# Designing a minibinder against a DUF86 domain-containing protein

The target is a DUF86 domain-containing protein from Bacteroidales.

Target sequence: MREEIRNVGRLEHMLQAINVLLEYRDKYSETDIKNDPILFFGFAKHIEIIGEAAYKLTLEYKAQHKEAPWAPIEKMRHILVHGYYKIDKDSVMQVLKEDIEPLKPIIQKLFDEELEKHKDEI

Starting binder sequence: SEYERLRRFLAEYDGPADERAAVELVIMSMAYRRVLQATAGDPPDIPKLREAIELLRELEPIASPGSREQYRIVREAAEERLAEAEQ

Predicted complex (target, then binder):
Amino acid sequence: MREEIRNVGRLEHMLQAINVLLEYRDKYSETDIKNDPILFFGFAKHIEIIGEAAYKLTLEYKAQHKEAPWAPIEKMRHILVHGYYKIDKDSVMQVLKEDIEPLKPIIQKLFDEELEKHKDEI
Amino acid sequence: SEYERLRRFLAEYDGPADERAAVELVIMSMAYRRVLQATAGDPPDIPKLREAIELLRELEPIASPGSREQYRIVREAAEERLAEAEQ
């Protein structure tokens, strides 16, 4: 499979994780999310997926699509890295409340365009 | 199933750590999503919650050292929620 076709799947993974976060985020208070390991690690893991998928996009693709804030997105793959015993829950909440929803229209458009570009090869 | 395929891959994989971590991230998200789905309602969906707990139990022994504690924390929280629902 050509490397640029793999970008379609990476964008799809980003979009799927964004959608899970937005579906469940508003069902719970910040206190609930911070204090329930199911919620906290469930949300944090989907934030990590967004960052990892963006990290794996080809450098050429990201250079051609600077409408997305790739560097901040890629840092999401490290959202839980503050040492194994000092997780910064406020950083997770800030990303969840402020950074996920603006990404959806950007990533949706990029995914739709890449899917259309490569539809005959998929 | 896609879960079974990925779990088998992780159990047998001895290649580069970054490729393993990427696959593990995907399968962890599948298990964690099922716990989220099962516990979104009140009361929780007990059959789905039992299923999600079993997934976590299967993944924990093959988890990378950096992930194993997180699996345990989530599994124990899910088991506590199941016990409360069955009272």

All structures and binding outcomes here are predictions from modeled interfaces, not measurements.

1. The first design applies L25F+R33A to the starting binder, and predicted binding is weaker. Binder Leu25 lies against target Lys45, Glu48, Ile49 and Glu52; the bulkier phenylalanine keeps all but Lys45. Alanine at position 33 gives up the arginine's packing on target Val20 and only grazes His46. Either loss could matter, and the starting binder remains the current lead.

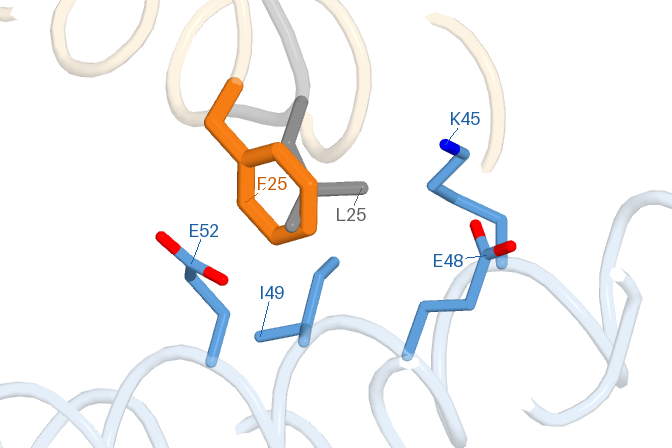
L25F beside target Lys45, Glu48, Ile49 and Glu52, with the old side chain in gray, the new one in orange and target residues in blue. Throughout, dashed lines are the polar contacts of just the one model drawn; only those that persist from model to model count as bonds in the text.

2. With M28W+V74Y, the design ranks lower than the current lead. Binder Met28 rests on target Lys45, whereas tryptophan finds no stable partner. Tyr74 retains the valine's contact with target Phe41 and adds Ile38, but binder Tyr32 loses Phe41. The larger rings may disturb existing packing, despite new polar contacts elsewhere.

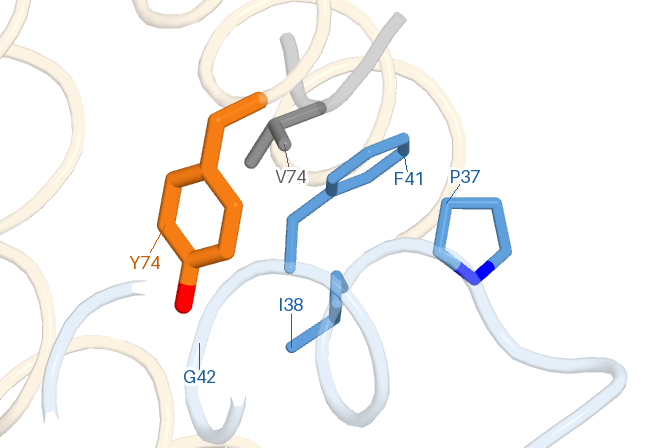
V74Y with target Pro37, Ile38, Phe41 and Gly42.

3. L36F+T39V underperforms in silico. Binder Leu36 packs against target Ile38, Leu39 and Gly42; phenylalanine trades Ile38 for Val20, Tyr24 and Phe43. Binder position 39 stays at the fringe of the interface, while Leu25 loses target Lys45. The ring's broader hydrophobic coverage looks favorable, so the contacts do not readily explain the result.

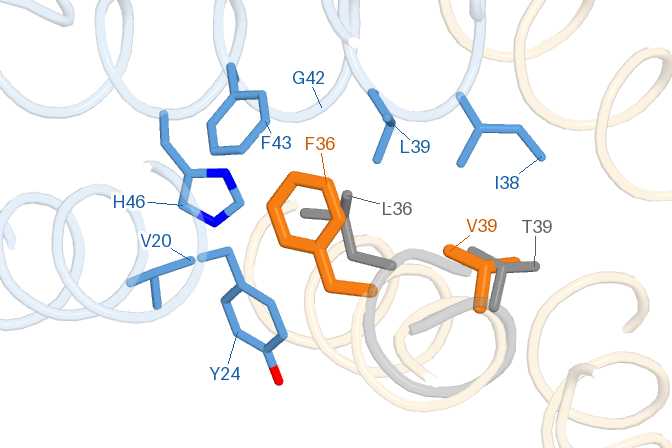
L36F+T39V among target Val20, Tyr24, Ile38, Leu39, Gly42, Phe43 and His46.

4. Predicted affinity is far lower for A40Y+Q70R. In the current lead, Ala40 sits in a loop against target Tyr24, and Gln70 in helix 4 lies on target Phe41. Both replacements add bulk, and arginine may bring positive charge near target Lys45. The complex cannot be modeled with confidence, however, so crowding and repulsion remain conjectures.

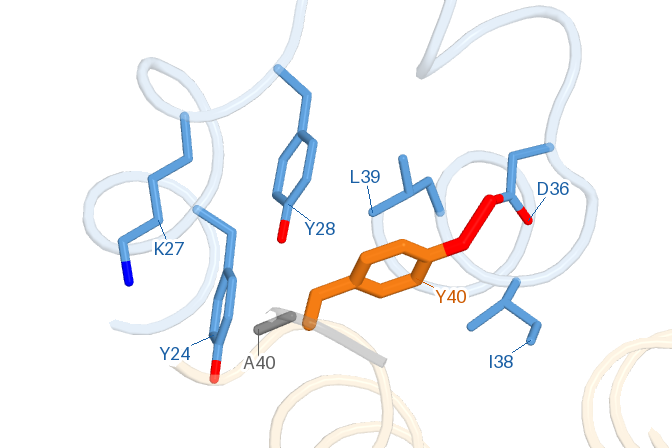
A40Y near target Tyr24, Lys27, Tyr28 and Ile38.

5. D18E+A40P comes out far behind in the prediction. Like the aspartate before it, binder Glu18 only brushes target Lys56. Proline shifts the loop contact from target Tyr24 to Tyr28. Binder Leu36 gains contacts, but Leu25 loses target Lys45 and Glu48, and Ser29 loses Ile49. Proline's restricted backbone may alter how the adjoining helix 2 lies on the target.

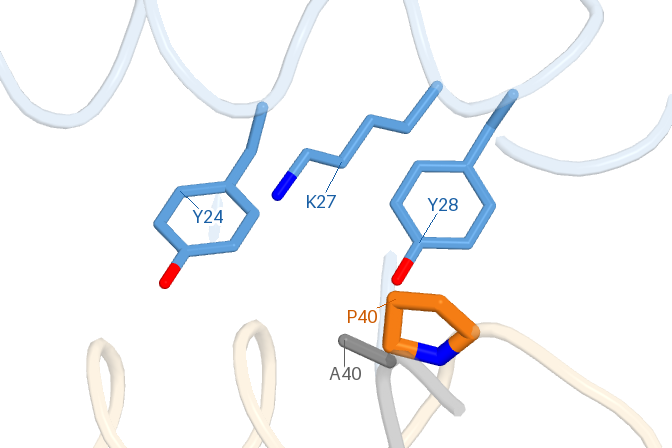
A40P with target Tyr24, Lys27 and Tyr28.

6. The design carrying A40L+Q70N ranks much lower. Binder Leu40 extends the alanine's contact with target Tyr24 to Lys27 and Tyr28, and the shorter Asn70 still touches target Phe41. Binder Leu25 and Ser29 lose the same packing as in design 5. Gains near the loop may come at the expense of the middle of helix 2, although neither replacement is isolated.

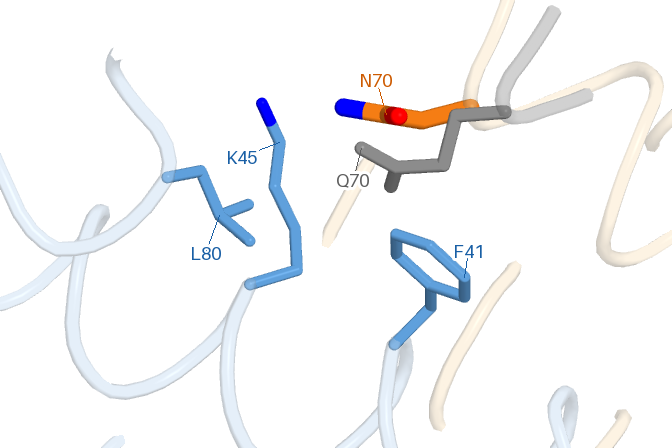
Q70N with target Phe41, Lys45 and Leu80.

7. For R33N+A77I, predicted binding is much weaker. The current lead places Arg33 against target Val20 and Ala77 against target Pro37 and Ile38. Asparagine and the β-branched isoleucine both favor helices less than the residues they replace, which could contribute. No reliable arrangement of the complex emerges to show what changes.

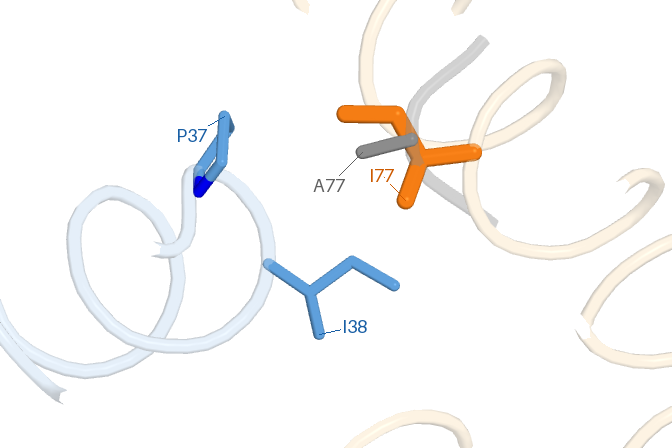
A77I beside target Pro37 and Ile38.

8. M28E+S29G outperforms the starting binder in silico. Binder Glu28 preserves the methionine's packing on target Lys45 and adds a salt bridge. Glutamate suits a lysine partner because its methylene groups can lie along the lysine while its carboxylate pairs with the amino group. Gly29 largely gives up the serine's contacts with target His46 and Ile49. The salt bridge is a plausible source of the gain, though glycine may also make room. Both replacements enter the current lead.

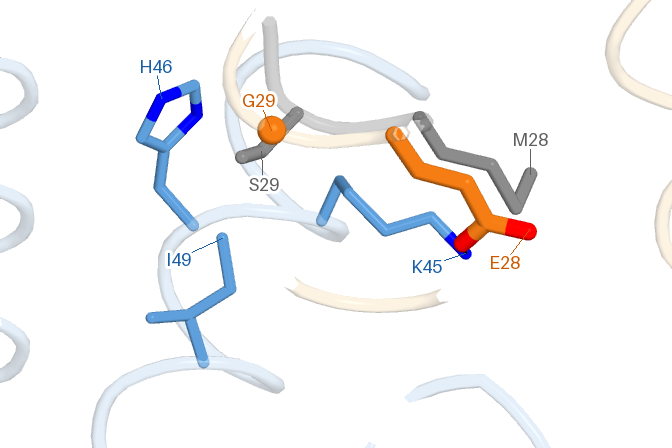
M28E+S29G with target Lys45, His46 and Ile49.

9. Predicted affinity falls steeply with I73V+A78L. Binder Val73 keeps the isoleucine's contact with target Pro37, and Leu78 packs on target Ile38, which the alanine scarcely reaches. Binder Leu36 and Thr39 also gain contacts. These changes offer no clear reason for so large a drop, and neither replacement is kept.

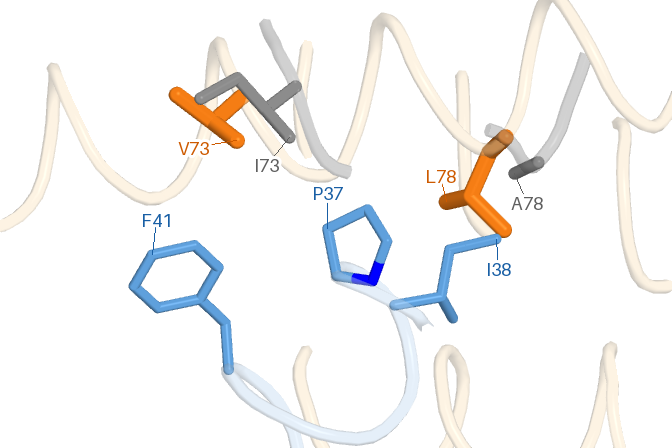
I73V+A78L with target Pro37, Ile38 and Phe41.

10. A22D+Y32F comes out ahead in the prediction. Binder Ala22 makes little contact with target Glu52 and Lys56, whereas Asp22 forms salt bridges with Arg6, Arg10 and Lys56. Binder Asp18 now pairs with both arginines too, and the Ala21 backbone hydrogen-bonds to target Lys56. Phe32, lacking the tyrosine hydroxyl, stays on target Phe41 and Lys45 but leaves Gly42. Matching acidic side chains to a basic patch probably helps, though the replacements are not tested separately. This design becomes the current lead.

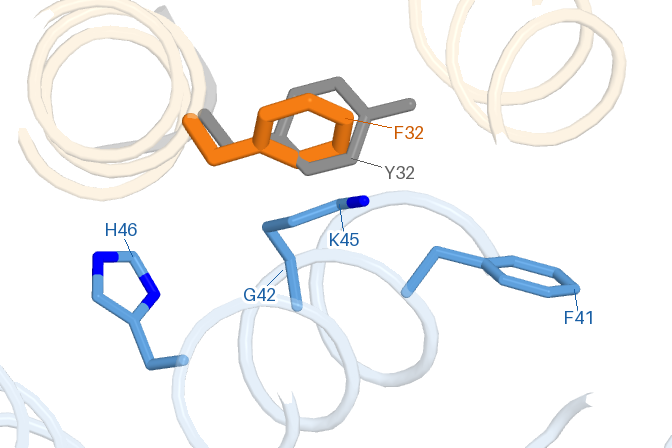
Y32F with target Phe41, Gly42, Lys45 and His46.

11. With V26P+V35L, predicted binding is weaker than for the current lead. Binder positions 26 and 35 keep their respective target partners, His13 and Ile38. Proline, however, cannot donate a backbone hydrogen bond and may distort helix 2. Consistent with this, nearby binder Asp18 loses its salt bridge to target Arg10, and Ala21 its hydrogen bond to Lys56.

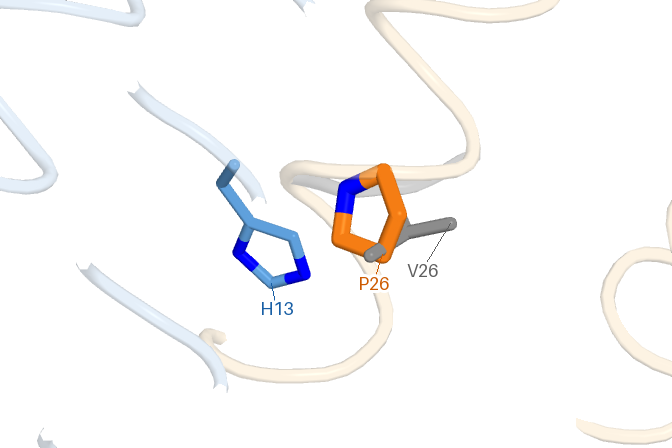
V26P against target His13.

12. T39S+A77L ranks about level with the current lead. Binder Ser39 packs on target Leu39, where the threonine only skims Tyr28 and Ile38. Leu77 covers the same target Pro37 and Ile38 as alanine, so extra bulk can be accommodated here. Gains elsewhere may be offset by losses, including the salt bridge from binder Asp18 to target Arg10. The current lead stands.

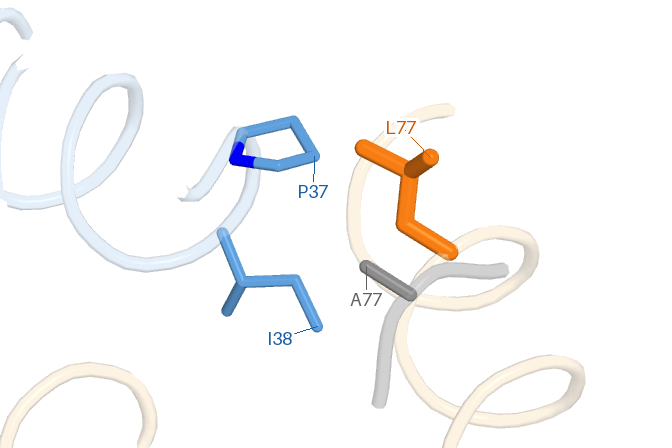
A77L with target Pro37 and Ile38.

13. A40V+E69M leaves predicted affinity essentially unchanged. In the current lead, Ala40 lies just at the edge of the target; valine reaches far enough to pack on target Tyr24 and Lys27. Binder position 69 has no lasting target contact as either glutamate or methionine. The added peripheral packing appears to contribute little, and the pair is not carried forward.

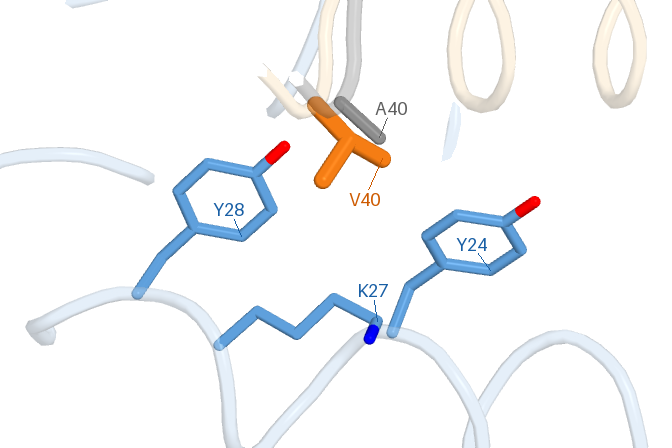
A40V beside target Tyr24, Lys27 and Tyr28.

14. The R33T+A40L design roughly ties the current lead in silico and does not replace it. Binder Thr33 keeps the arginine's contact with target Val20 and adds a hydrogen bond to His46. Leu40 packs on target Lys27 and Tyr28, with a backbone hydrogen bond to the latter, while binder Leu36 loses target Tyr24. Leu40 is thus tolerated here, suggesting that the drop in design 6 depends on Q70N or on the earlier background.

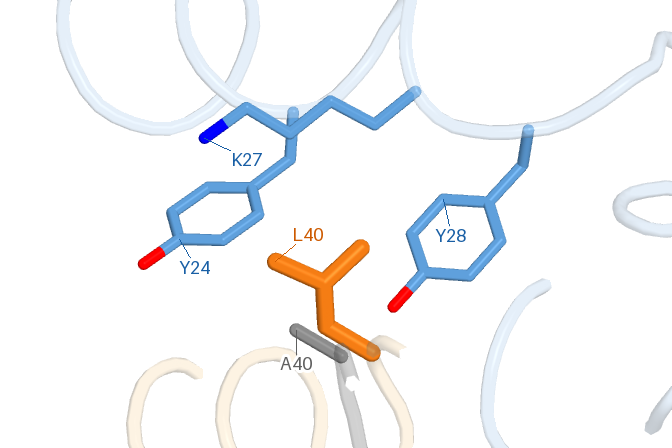
A40L beside target Tyr24, Lys27 and Tyr28.

15. F32L+L36F comes out behind in the prediction. Leucine at binder position 32 keeps target Lys45 but loses the aromatic contact with Phe41. Phe36 adds target Val20 and Phe43 to the leucine's partners, while binder Gln70 loses its hydrogen bond to target Lys45. The missing ring at position 32 may be costly, but L36F also appears in the lower-ranking design 3 and could share responsibility.

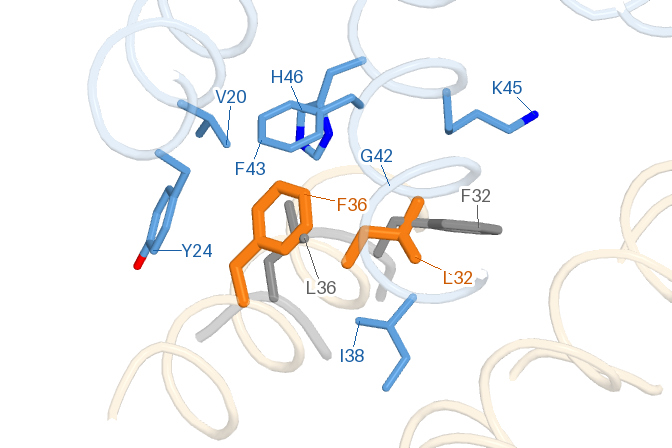
F32L+L36F among target Val20, Tyr24, Gly42, Phe43 and Lys45.

16. Predicted affinity is lower with P16E+I73F. Binder Pro16, in a loop, has no regular target partner, whereas glutamate forms a salt bridge with target Arg6. Phe73 extends the isoleucine's packing on target Phe41 to Pro37 and Tyr84. Yet binder Asp18 loses its bridges to both target Arg6 and Arg10, and Ser67 its hydrogen bond to Lys45. The new glutamate may compete with an established charge network instead of extending it.

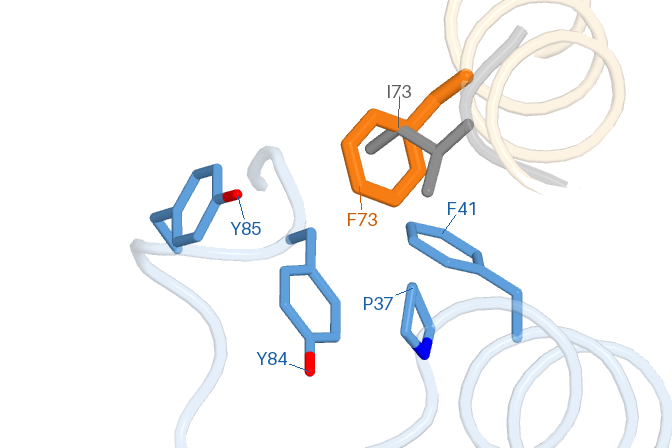
I73F with target Pro37, Phe41, Tyr84 and Tyr85.

The best overall is design 10, which carries A22D+M28E+S29G+Y32F. It ranks far higher than the starting binder, and its interface is predicted with confidence.

Final binder sequence: SEYERLRRFLAEYDGPADERADVELVIEGMAFRRVLQATAGDPPDIPKLREAIELLRELEPIASPGSREQYRIVREAAEERLAEAEQ

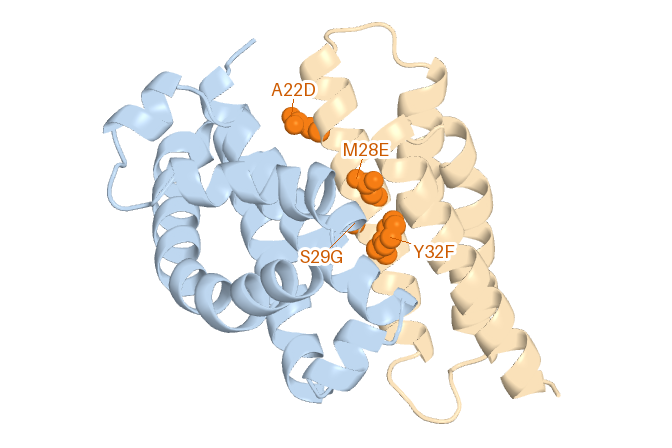
The final complex, with the target in pale blue, the binder in pale orange and side chains that differ from the start as orange spheres.

The predictions favor a binder that combines well-placed negative charge with moderately sized hydrophobic side chains. On helix 2, acidic Asp18, Glu19 and Asp22 meet the target's basic patch of Arg6, Arg10 and Lys56. Acidic Glu28 pairs with target Lys45, which also hydrogen-bonds to polar Ser67 and Gln70 on binder helix 4. Binder Arg81 supplies the opposite charge for target Asp36.

For packing, the favored binder has an aromatic ring at position 32, joining aliphatic Ile73 and Val74 around target Phe41. Its Leu25 covers target Ile49, Glu52 and Ala53, its Leu36 covers Tyr24, Leu39 and Gly42, and its Val35 and Ala77 meet Ile38. Because replacements come in pairs, these preferences are inferences. The predictions argue against new aromatic bulk at binder positions 25, 28, 36, 73 and 74, proline at 26 or 40, and replacing Gln70. Extra packing at position 40 brings no predicted gain, and new contacts are best avoided when they displace the existing salt bridges.